# Antibody variants against anthranilate synthase component 2

Target, anthranilate synthase component 2: MILIIDNYDSFTYNLVQYVGNLGYIPIIYRNDQISIQDIEKLQPDKIIISPGPGSPLDAGISVEIIKFFGPKIPILGVCLGHQSIGYAYGCNIVKSNNLMHGKVSKIYHNQKGIFRNLISPIIATRYHSLVIQRESIVDDLEITAWTSDNIIMACNHRKYPKVYGVQFHPESILTQFGQIIIQNFLELDLTW

Starting antibody Fv, each chain numbered sequentially: VH: EVQLVQSGAEVKKPGSSVKVSCKASGGNLINVLISWVRQAPGQGLEWMGVILITGGRTNYAQKFQGRVTITADESTSTAYMELSSLRSEDTAVYYCARHDFSSLALAYWGQGTLVTVSS VL: NFMLTQPHSVSESPGKTVTISCTRSSGDGGINNVQWYQQRPGSAPTTVIYENDERPSGVPDRFSGSIDSSSNSASLTISGLKTEDEADYYCQSVDVSKEVVVFGGGTKLTVL

Predicted structure:
């Protein structure tokens, strides 16, 4: 069972569809409709934190979920969820010099973890005004994907190695191999 | 070389359905993104929807939502477009076209399939 | 999603230069990622410009594309016009956020 935290995002349905199509059971709650205690009772196998408007401060319980469950349960943060991972572990979240509304970009990556068995670069959609500030990256977060102008596009926690963030949108039909990236996350426990 | 080969012309009665096929060959067949575009006689190009052949994820133009179904067979790299409740204004040439991911351009076009709807 | 507006027709003499416009309606973004297609009667469209101003291999350099953010428009320019350039021309872009493809209404180019 896969818990999806919906940050009031118009694309959350796409995440649900991919999770379901891959044979997993998605359970969805909005970021203000579930508590830490509710999640402990639910016992999800994995958590996905959706895109959404605003900053991590506007993401309801998302940052708290990352802090509490990151040591215990695999977490994938998408766009705002990625930024919430950066924020939760001490990075600054800042405006991008280039507003990314409705564009695709080449995303270089390390070919490990959620990027395993993929070529680098891949083409991905971006819909963001905020990024993790590269200069504020903490030792505990590894940069696992980037653009040619060094915008952070993915991260992985070094101590909690099942915590991943992606700044781009793997749920978009226009993201090359987006379904495979989501599948690689959902299958992490199978690679031990 | 990348090729898209479509099924042959069809004549249909109003109220029926049509299903047009589009077989992709050449190039990278793992990551094939196909749009369907129609063109009525003397008219412009009209986008109908898109499919990612791997996984079958689709999106449709609002005008065709509820009447169009786009599907794929991954094993043969073939996309299908089915249009139901046909009317005379659905008479058109139906194209499939493959996107290039980097530009999102419709870089490769099928030969077109004429569908004629008449009583 | 946004609309792309093209003139219905344009005409010009051989050897001259013609410009075909493509104007994006207002929306949640500006003109970007514009493709241009040429379509001769009875044939499928072919790409003459992609990514605003890039030419596919085999397309003559007398075909050029540009965008103008201030007018929210793209342009296809054909210099040294030849009779073989007589065709319909479509601009196209993608509303990436809605995952939809948008075509302009098409422009008939006549070479007199």
């Amino acid at each position: 069972m896969i818990l999806i935290i919906d940050n009031y995002d118009s694309f959350t349905y796409n995440l649900v569809q991919y999770v379901g199509n891959l044979g997993y059971i998605p359970i969805i709650y909005r970021n203000d409709q579930i508590s830490i205690q509710d999640i402990e009772k639910l016992q999800p196998d994995k958590i996905i934190i959706s895109p959404g408007p605003g900053s991590p401060l506007d993401a309801g319980i998302s940052v708290e979920i990352i802090k509490f469950f990151g040591p215990k349960i695999p977490i994938l943060g998408v766009c705002l969820g990625h930024q919430s991972i950066g924020y939760a572990y001490g990075c600054n979240i800042v405006k991008s010099n280039n507003l990314m509304h409705g564009k695709v970009s080449k995303i270089y990556h390390n070919q490990k973890g959620i990027f395993r068995n993929l070529i680098s670069p891949i083409i991905a959609t971006r819909y963001h005004s905020l990024v993790i500030q590269r200069e504020s990256i903490v030792d505990d977060l590894e940069i696992t994907a980037w653009t040619s102008d060094n915008i952070i596009m993915a991260c992985n926690h070094r101590k909690y190695p099942k915590v991943y963030g992606v700044q781009f949108h793997p749920e978009s039909i226009l993201t090359q191999f987006g379904q495979i990236i989501i599948q690689n996350f959902l299958e992490l426990d199978l690679t031990w | 070389e990348v090729q898209l080969v479509q099924s042959g012309a069809e004549v249909k009665k109003p109220g029926s359905s049509v299903k047009v096929s589009c077989k992709a060959s050449g190039g990278n067949l793992i990551n094939v993104l196909i749009s369907w575009v129609r063109q009525a006689p003397g008219q412009g190009l009209e986008w109908m929807g898109v499919i990612l052949i791997t996984g079958g994820r689709t999106n449709y133009a609002q005008k065709f939502q509820g009447r169009v179904t786009i599907t794929a067979d991954e094993s043969t790299s073939t996309a299908y477009m089915e249009l139901s409740s046909l009317r005379s204004e659905d008479t058109a040439v139906y194209y499939c076209a493959r996107h290039d991911f980097s530009s999102l351009a419709l870089a490769y076009w099928g030969q077109g399939t004429l569908v004629t709807v008449s009583s | 999603n946004f609309m792309l507006t093209q003139p219905h027709s344009v005409s010009e003499s051989p050897g001259k230069t013609v410009t075909i416009s493509c104007t994006r309606s207002s929306g949640d973004g500006g003109i970007n990622n514009v493709q241009w297609y040429q379509q001769r009667p009875g044939s499928a469209p072919t790409t003459v410009i992609y990514e605003n101003d890039e030419r596919p291999s085999g397309v003559p350099d007398r075909f050029s594309g540009s965008i103008d953010s201030s007018s929210n428009s793209a342009s296809l320019t054909i210099s040294g016009l030849k009779t073989e350039d007589e065709a319909d021309y479509y601009c196209q872009s993608v509303d990436v956020s809605k995952e939809v493809v948008v075509f302009g209404g098409g422009t008939k180019l006549t070479v007199l």

All structures and binding effects here are computed rather than measured.

## Heavy CDR2 and the light-chain loops

Q: Are heavy isoleucine 51 to leucine and light valine 96 to lysine together predicted to make binding less effective?

A: Yes, far less. Heavy Ile51 only grazes target Ile173, whereas light Val96 nestles against target Gly102, Thr125, Tyr127 and Leu174. A long, charged lysine may suit that spot poorly, but the variant has no reliable pose and neither substitution is tested alone.

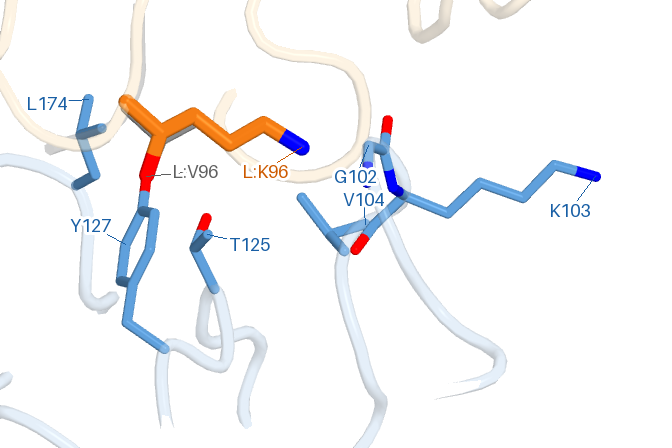
Light valine 96 to lysine, old side chain gray and new orange, with target residues including Gly102, Tyr127 and Leu174 in blue. Only one of the repeated predictions is pictured each time, with dashes for its possible hydrogen bonds; some don't hold up in repeat predictions, and the text doesn't count them.

Q: What do light aspartate 28, valine 94 and valine 96, all changed to tyrosine, do to predicted affinity?

A: They reduce it sharply. Light Asp28 and Val94 merely brush target His101 and Leu174, respectively, while light Val96 is closely packed. The rings may crowd this surface, though no dependable structure shows how.

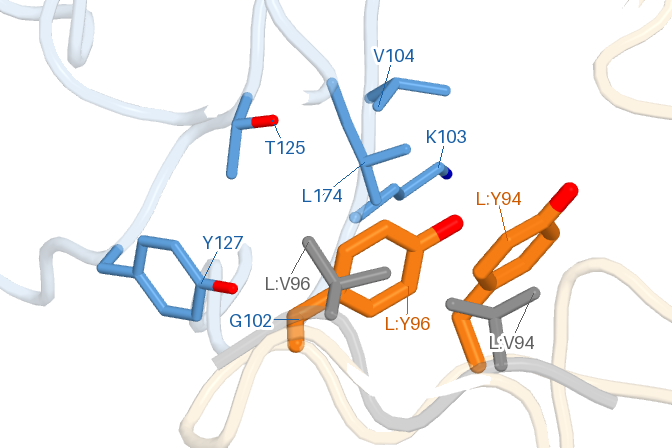
Light valines 94 and 96 to tyrosine, with target Gly102, Tyr127 and Leu174.

Q: Do heavy arginine 57 to lysine, light asparagine 32 to arginine and light serine 97 to alanine push predicted affinity up or down?

A: Neither direction, it seems. Heavy Lys57 retains contact with target Tyr18, Ile173 and the Glu171 backbone but loses Asn14. Light Arg32 gains a hydrogen bond to the target's His101 backbone, and light Ala97 still rests on target Tyr127. Loss and gain may cancel, and the starting design remains the baseline.

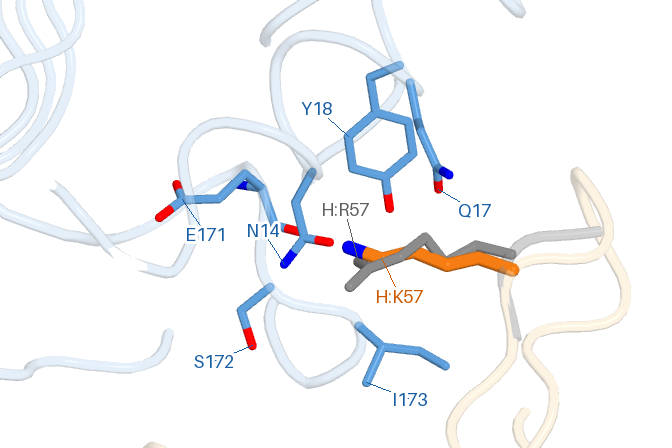
Heavy arginine 57 to lysine, with target Asn14, Tyr18, Glu171 and Ile173.

## Around target Ile173 and Phe177

Q: Should I expect heavy leucine 52 to phenylalanine to leave binding intact, or change it?

A: Expect a large change for the worse. The leucine lies against target Ile173, and the variant cannot be placed confidently. Both side chains are hydrophobic, so the ring's size or shape is the likely difficulty.

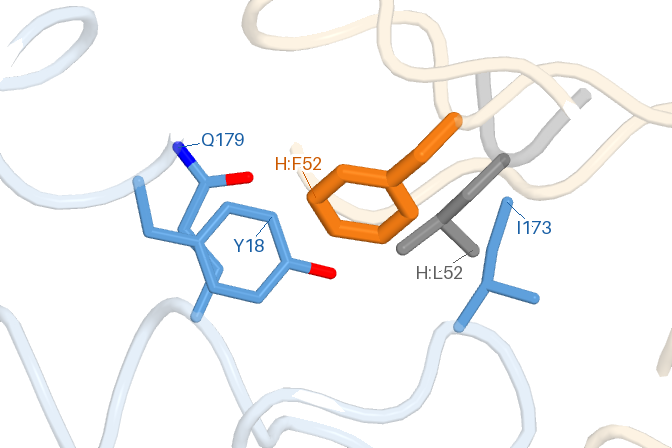
Heavy leucine 52 to phenylalanine, with target Tyr18, Ile173 and Gln179.

Q: Does heavy asparagine 31 to phenylalanine make modelled binding less effective?

A: Yes, less effective. The asparagine sits against target Phe177. Aromatic rings can stack, but no reliable pose emerges here, perhaps because the larger side chain lacks room.

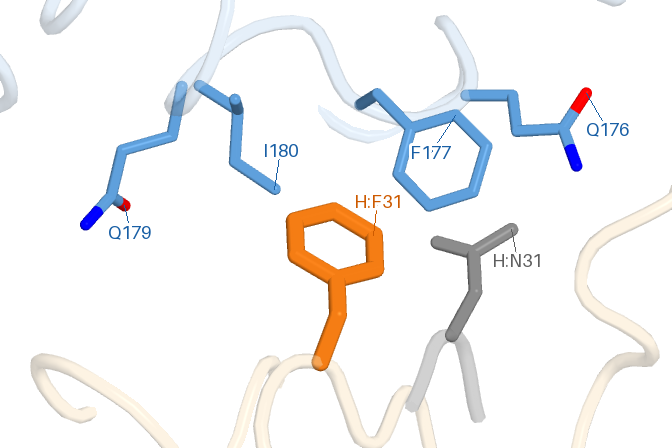
Heavy asparagine 31 to phenylalanine, with target Gln176 and Phe177.

Q: What does heavy leucine 52 to tyrosine do to predicted affinity?

A: It reduces it. Leucine's packing against target Ile173 again gives way to an uncertain pose. The penalty is smaller than with phenylalanine, but both results suggest that rings fit poorly here.

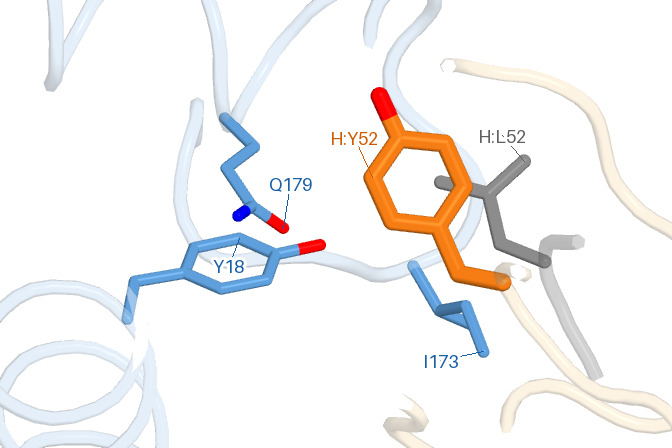
Heavy leucine 52 to tyrosine, with target Tyr18, Ile173 and Gln179.

## Polar contacts across the interface

Q: Does heavy serine 102 to glutamate push predicted affinity up or down?

A: Up. This CDR3 position keeps its packing against target Ile123 and adds a salt bridge to target Lys106. Glutamate's reach and negative charge probably explain the gain. This variant becomes the baseline.

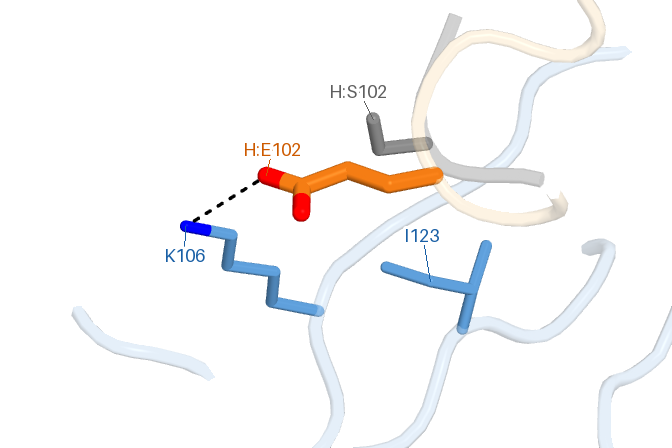
Heavy serine 102 to glutamate, with target Lys106 and Ile123.

Q: Should I expect heavy leucine 33 to methionine with heavy glycine 55 to aspartate to preserve binding, or change it?

A: The prediction changes for the worse. Heavy residue 33 skims target Ile173 and Leu174 either way. Heavy Asp55 meets target Gln179 but lacks glycine's backbone hydrogen bond to target Asn21. Among other shifts, heavy Arg57 trades a hydrogen bond with target Asn14 for one with Tyr18, and heavy Phe101 leaves target Leu174. Removing glycine may constrain CDR2, though the methionine could also contribute.

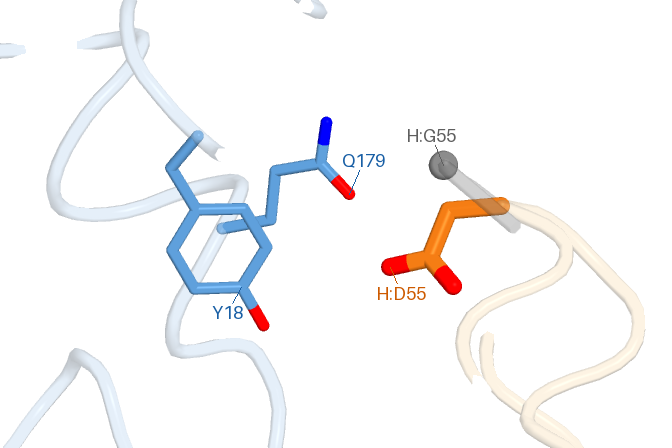
Heavy glycine 55 to aspartate, with target Tyr18 and Gln179.

Q: Are heavy threonine 54 to alanine and light glutamate 99 to arginine predicted to weaken binding?

A: Yes, greatly. Heavy Thr54 hardly reaches target Gln179, but light Glu99 hydrogen-bonds to target Ser172 and the Ile173 backbone. Arginine's side chain cannot accept hydrogen bonds as glutamate's does. That is a plausible cause, although the substitutions are paired and the new pose is unreliable.

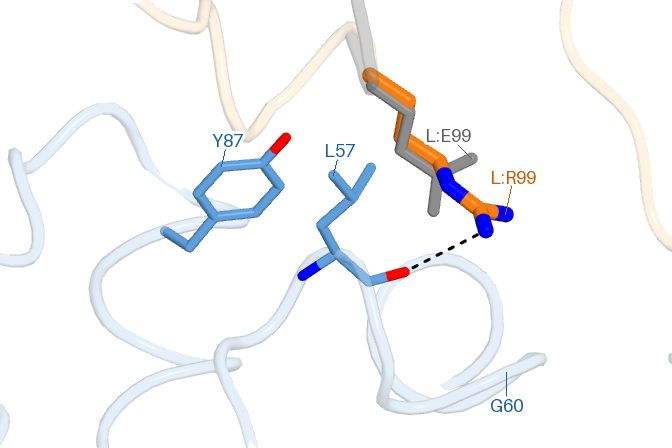
Light glutamate 99 to arginine, with the old binder overlaid on the new pose and target Leu57, Gly60 and Tyr87 drawn.

## The CDR3 loops and the interface rim

Q: What do heavy asparagine 28 to serine, threonine 58 to tryptophan and alanine 105 to glutamate do to predicted affinity?

A: They raise it, and all three join the baseline. Heavy Trp58 gains a glancing contact with target Ile173, while heavy Ser28 and Glu105 have no steady target partner. Heavy Asn31 picks up target Gln176, and heavy Gly55 loses its bond to target Asn21. These contacts do not clearly explain the gain.

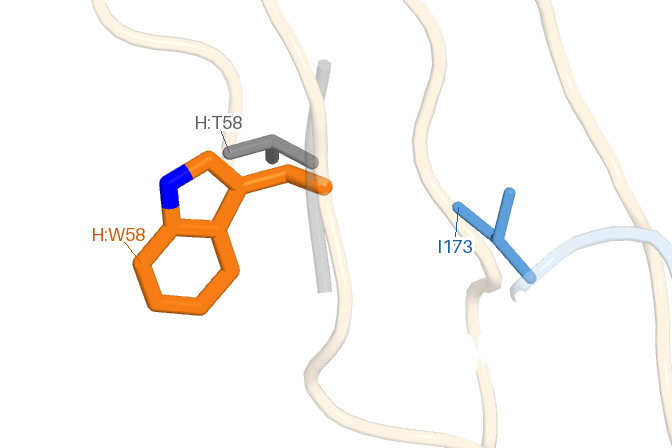
Heavy threonine 58 to tryptophan, with target Ile173.

Q: Does heavy phenylalanine 101 to leucine move computed affinity up or down?

A: Down, by a lot. The ring spans target Ile123, Leu174, Thr175 and Gln176, whereas leucine retains only Gln176. Hydrophobicity alone seems insufficient for this broad patch.

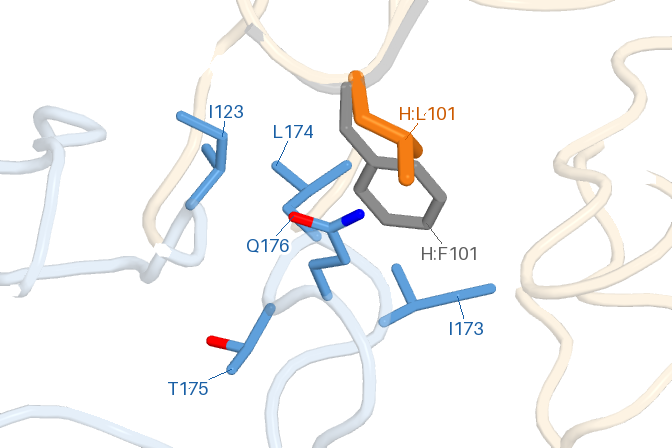
Heavy phenylalanine 101 to leucine, with target Ile123, Leu174, Thr175 and Gln176.

Q: Should I expect heavy histidine 99 to leucine with light serine 97 to leucine to leave binding intact, or change it?

A: Expect a change for the better, so both enter the baseline. Light Leu97 keeps serine's contact with target Tyr127 and also reaches Phe11. Heavy Leu99 brushes target Leu174, where histidine has no steady contact. Added hydrophobic packing from either may outweigh the contacts that heavy Ile30 and Asn31 lose around target Gln176 and Phe177.

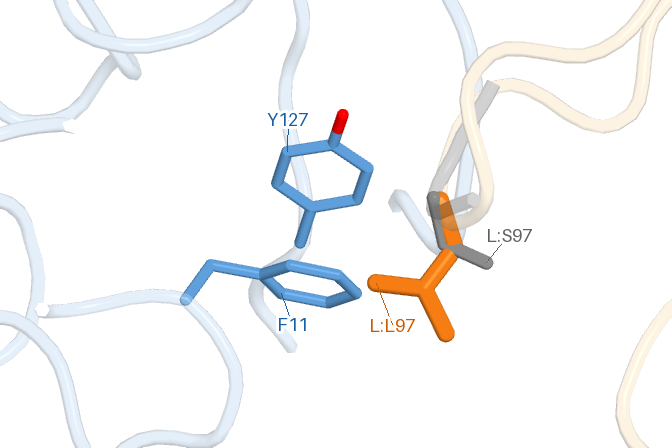
Light serine 97 to leucine, with target Phe11 and Tyr127.

Q: Is heavy phenylalanine 101 to valine predicted to make the binder less effective?

A: Yes. Valine holds target Ile123 and Leu174 but gives up Thr175 and Gln176, again suggesting that a smaller side chain covers too little. Heavy Ile30 and Asn31 regain their contacts around target Gln176 and Phe177, which may soften the loss.

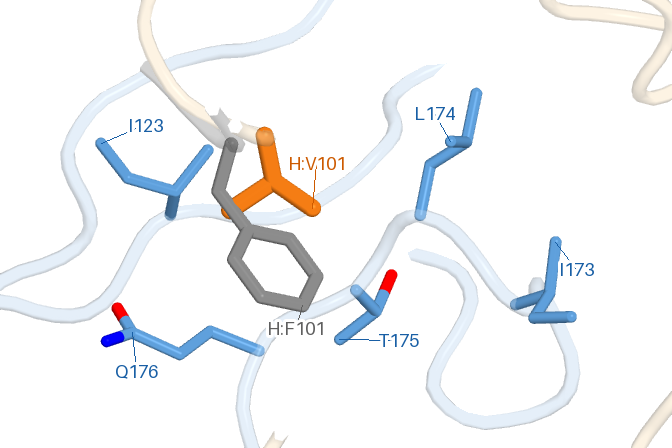
Heavy phenylalanine 101 to valine, with target Ile123, Leu174, Thr175 and Gln176.

Q: What does heavy asparagine 31 to serine do to modelled affinity?

A: It leaves it about the same. Serine preserves the packing against target Phe177 and hydrogen-bonds to its backbone. Either small polar residue seems acceptable, and the baseline keeps asparagine.

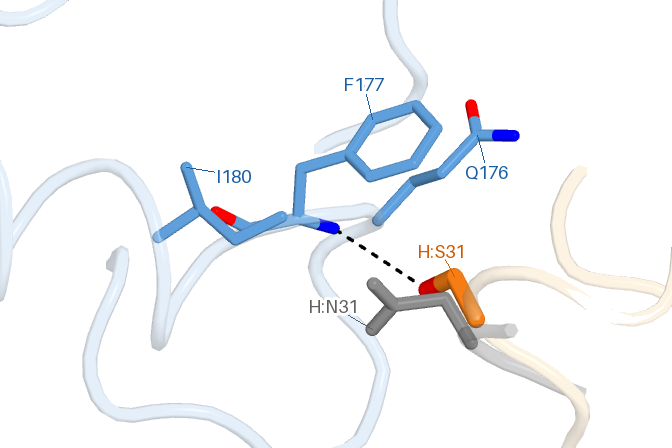
Heavy asparagine 31 to serine, with target Gln176 and Phe177.

Q: Do heavy leucine 52 to valine, heavy phenylalanine 101 to tyrosine and light valine 96 to tryptophan push predicted affinity up or down?

A: Far down. Both heavy positions keep their partners. Light Trp96 loses target Thr125 but gains Lys103, Val104 and a hydrogen bond to the Gly102 backbone, while heavy Leu104 loses target Val104. The tryptophan may displace that leucine, but no single substitution can be blamed.

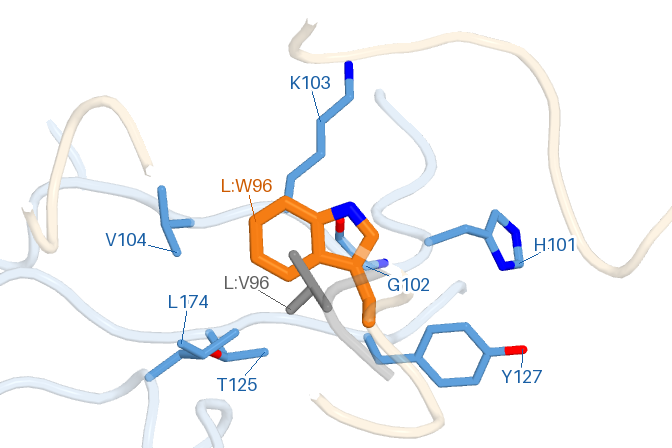
Light valine 96 to tryptophan, with target Gly102, Lys103, Val104 and Thr125.

## The whole interface

The best design carries heavy Ser28, Trp58, Leu99, Glu102 and Glu105 with light Leu97, and is predicted to bind far better than the start: VH: EVQLVQSGAEVKKPGSSVKVSCKASGGSLINVLISWVRQAPGQGLEWMGVILITGGRWNYAQKFQGRVTITADESTSTAYMELSSLRSEDTAVYYCARLDFESLELAYWGQGTLVTVSS VL: NFMLTQPHSVSESPGKTVTISCTRSSGDGGINNVQWYQQRPGSAPTTVIYENDERPSGVPDRFSGSIDSSSNSASLTISGLKTEDEADYYCQSVDVLKEVVVFGGGTKLTVL

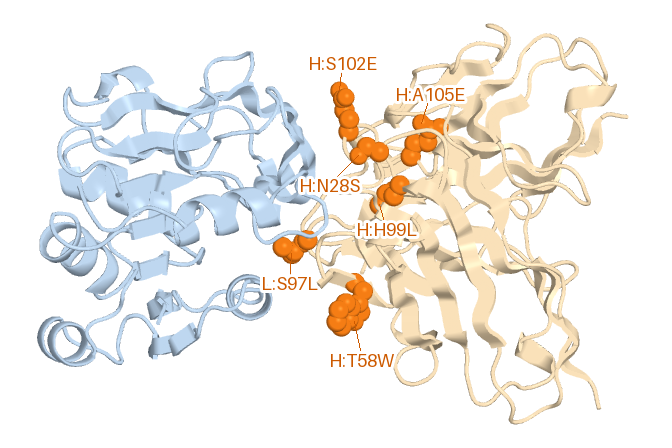
The final complex, with the target pale blue, the binder pale orange and side chains that differ from the start as orange spheres.

The predictions favor close hydrophobic packing along the target loop from Ile173 to Gln176, with leucine at heavy 52, phenylalanine at heavy 101 and probably a compact valine at light 96. They also favor glutamate at heavy 102, opposite target Lys106. Leucine at light 97 appears to suit target Phe11 and Tyr127, though its benefit is seen only alongside heavy Leu99.

Around this core, the better models keep light Glu99 bonded to target Ser172 and Ile173, a long basic residue at heavy 57 near the target's Glu171 backbone, and a small polar residue at heavy 31 against target Phe177.

The predictions disfavor aromatic rings at heavy 31 or 52 and smaller aliphatic residues at heavy 101. Less certainly, because the evidence comes from combined substitutions, they also discourage bulk at light 96, charge reversal at light 99 and aspartate in place of heavy Gly55.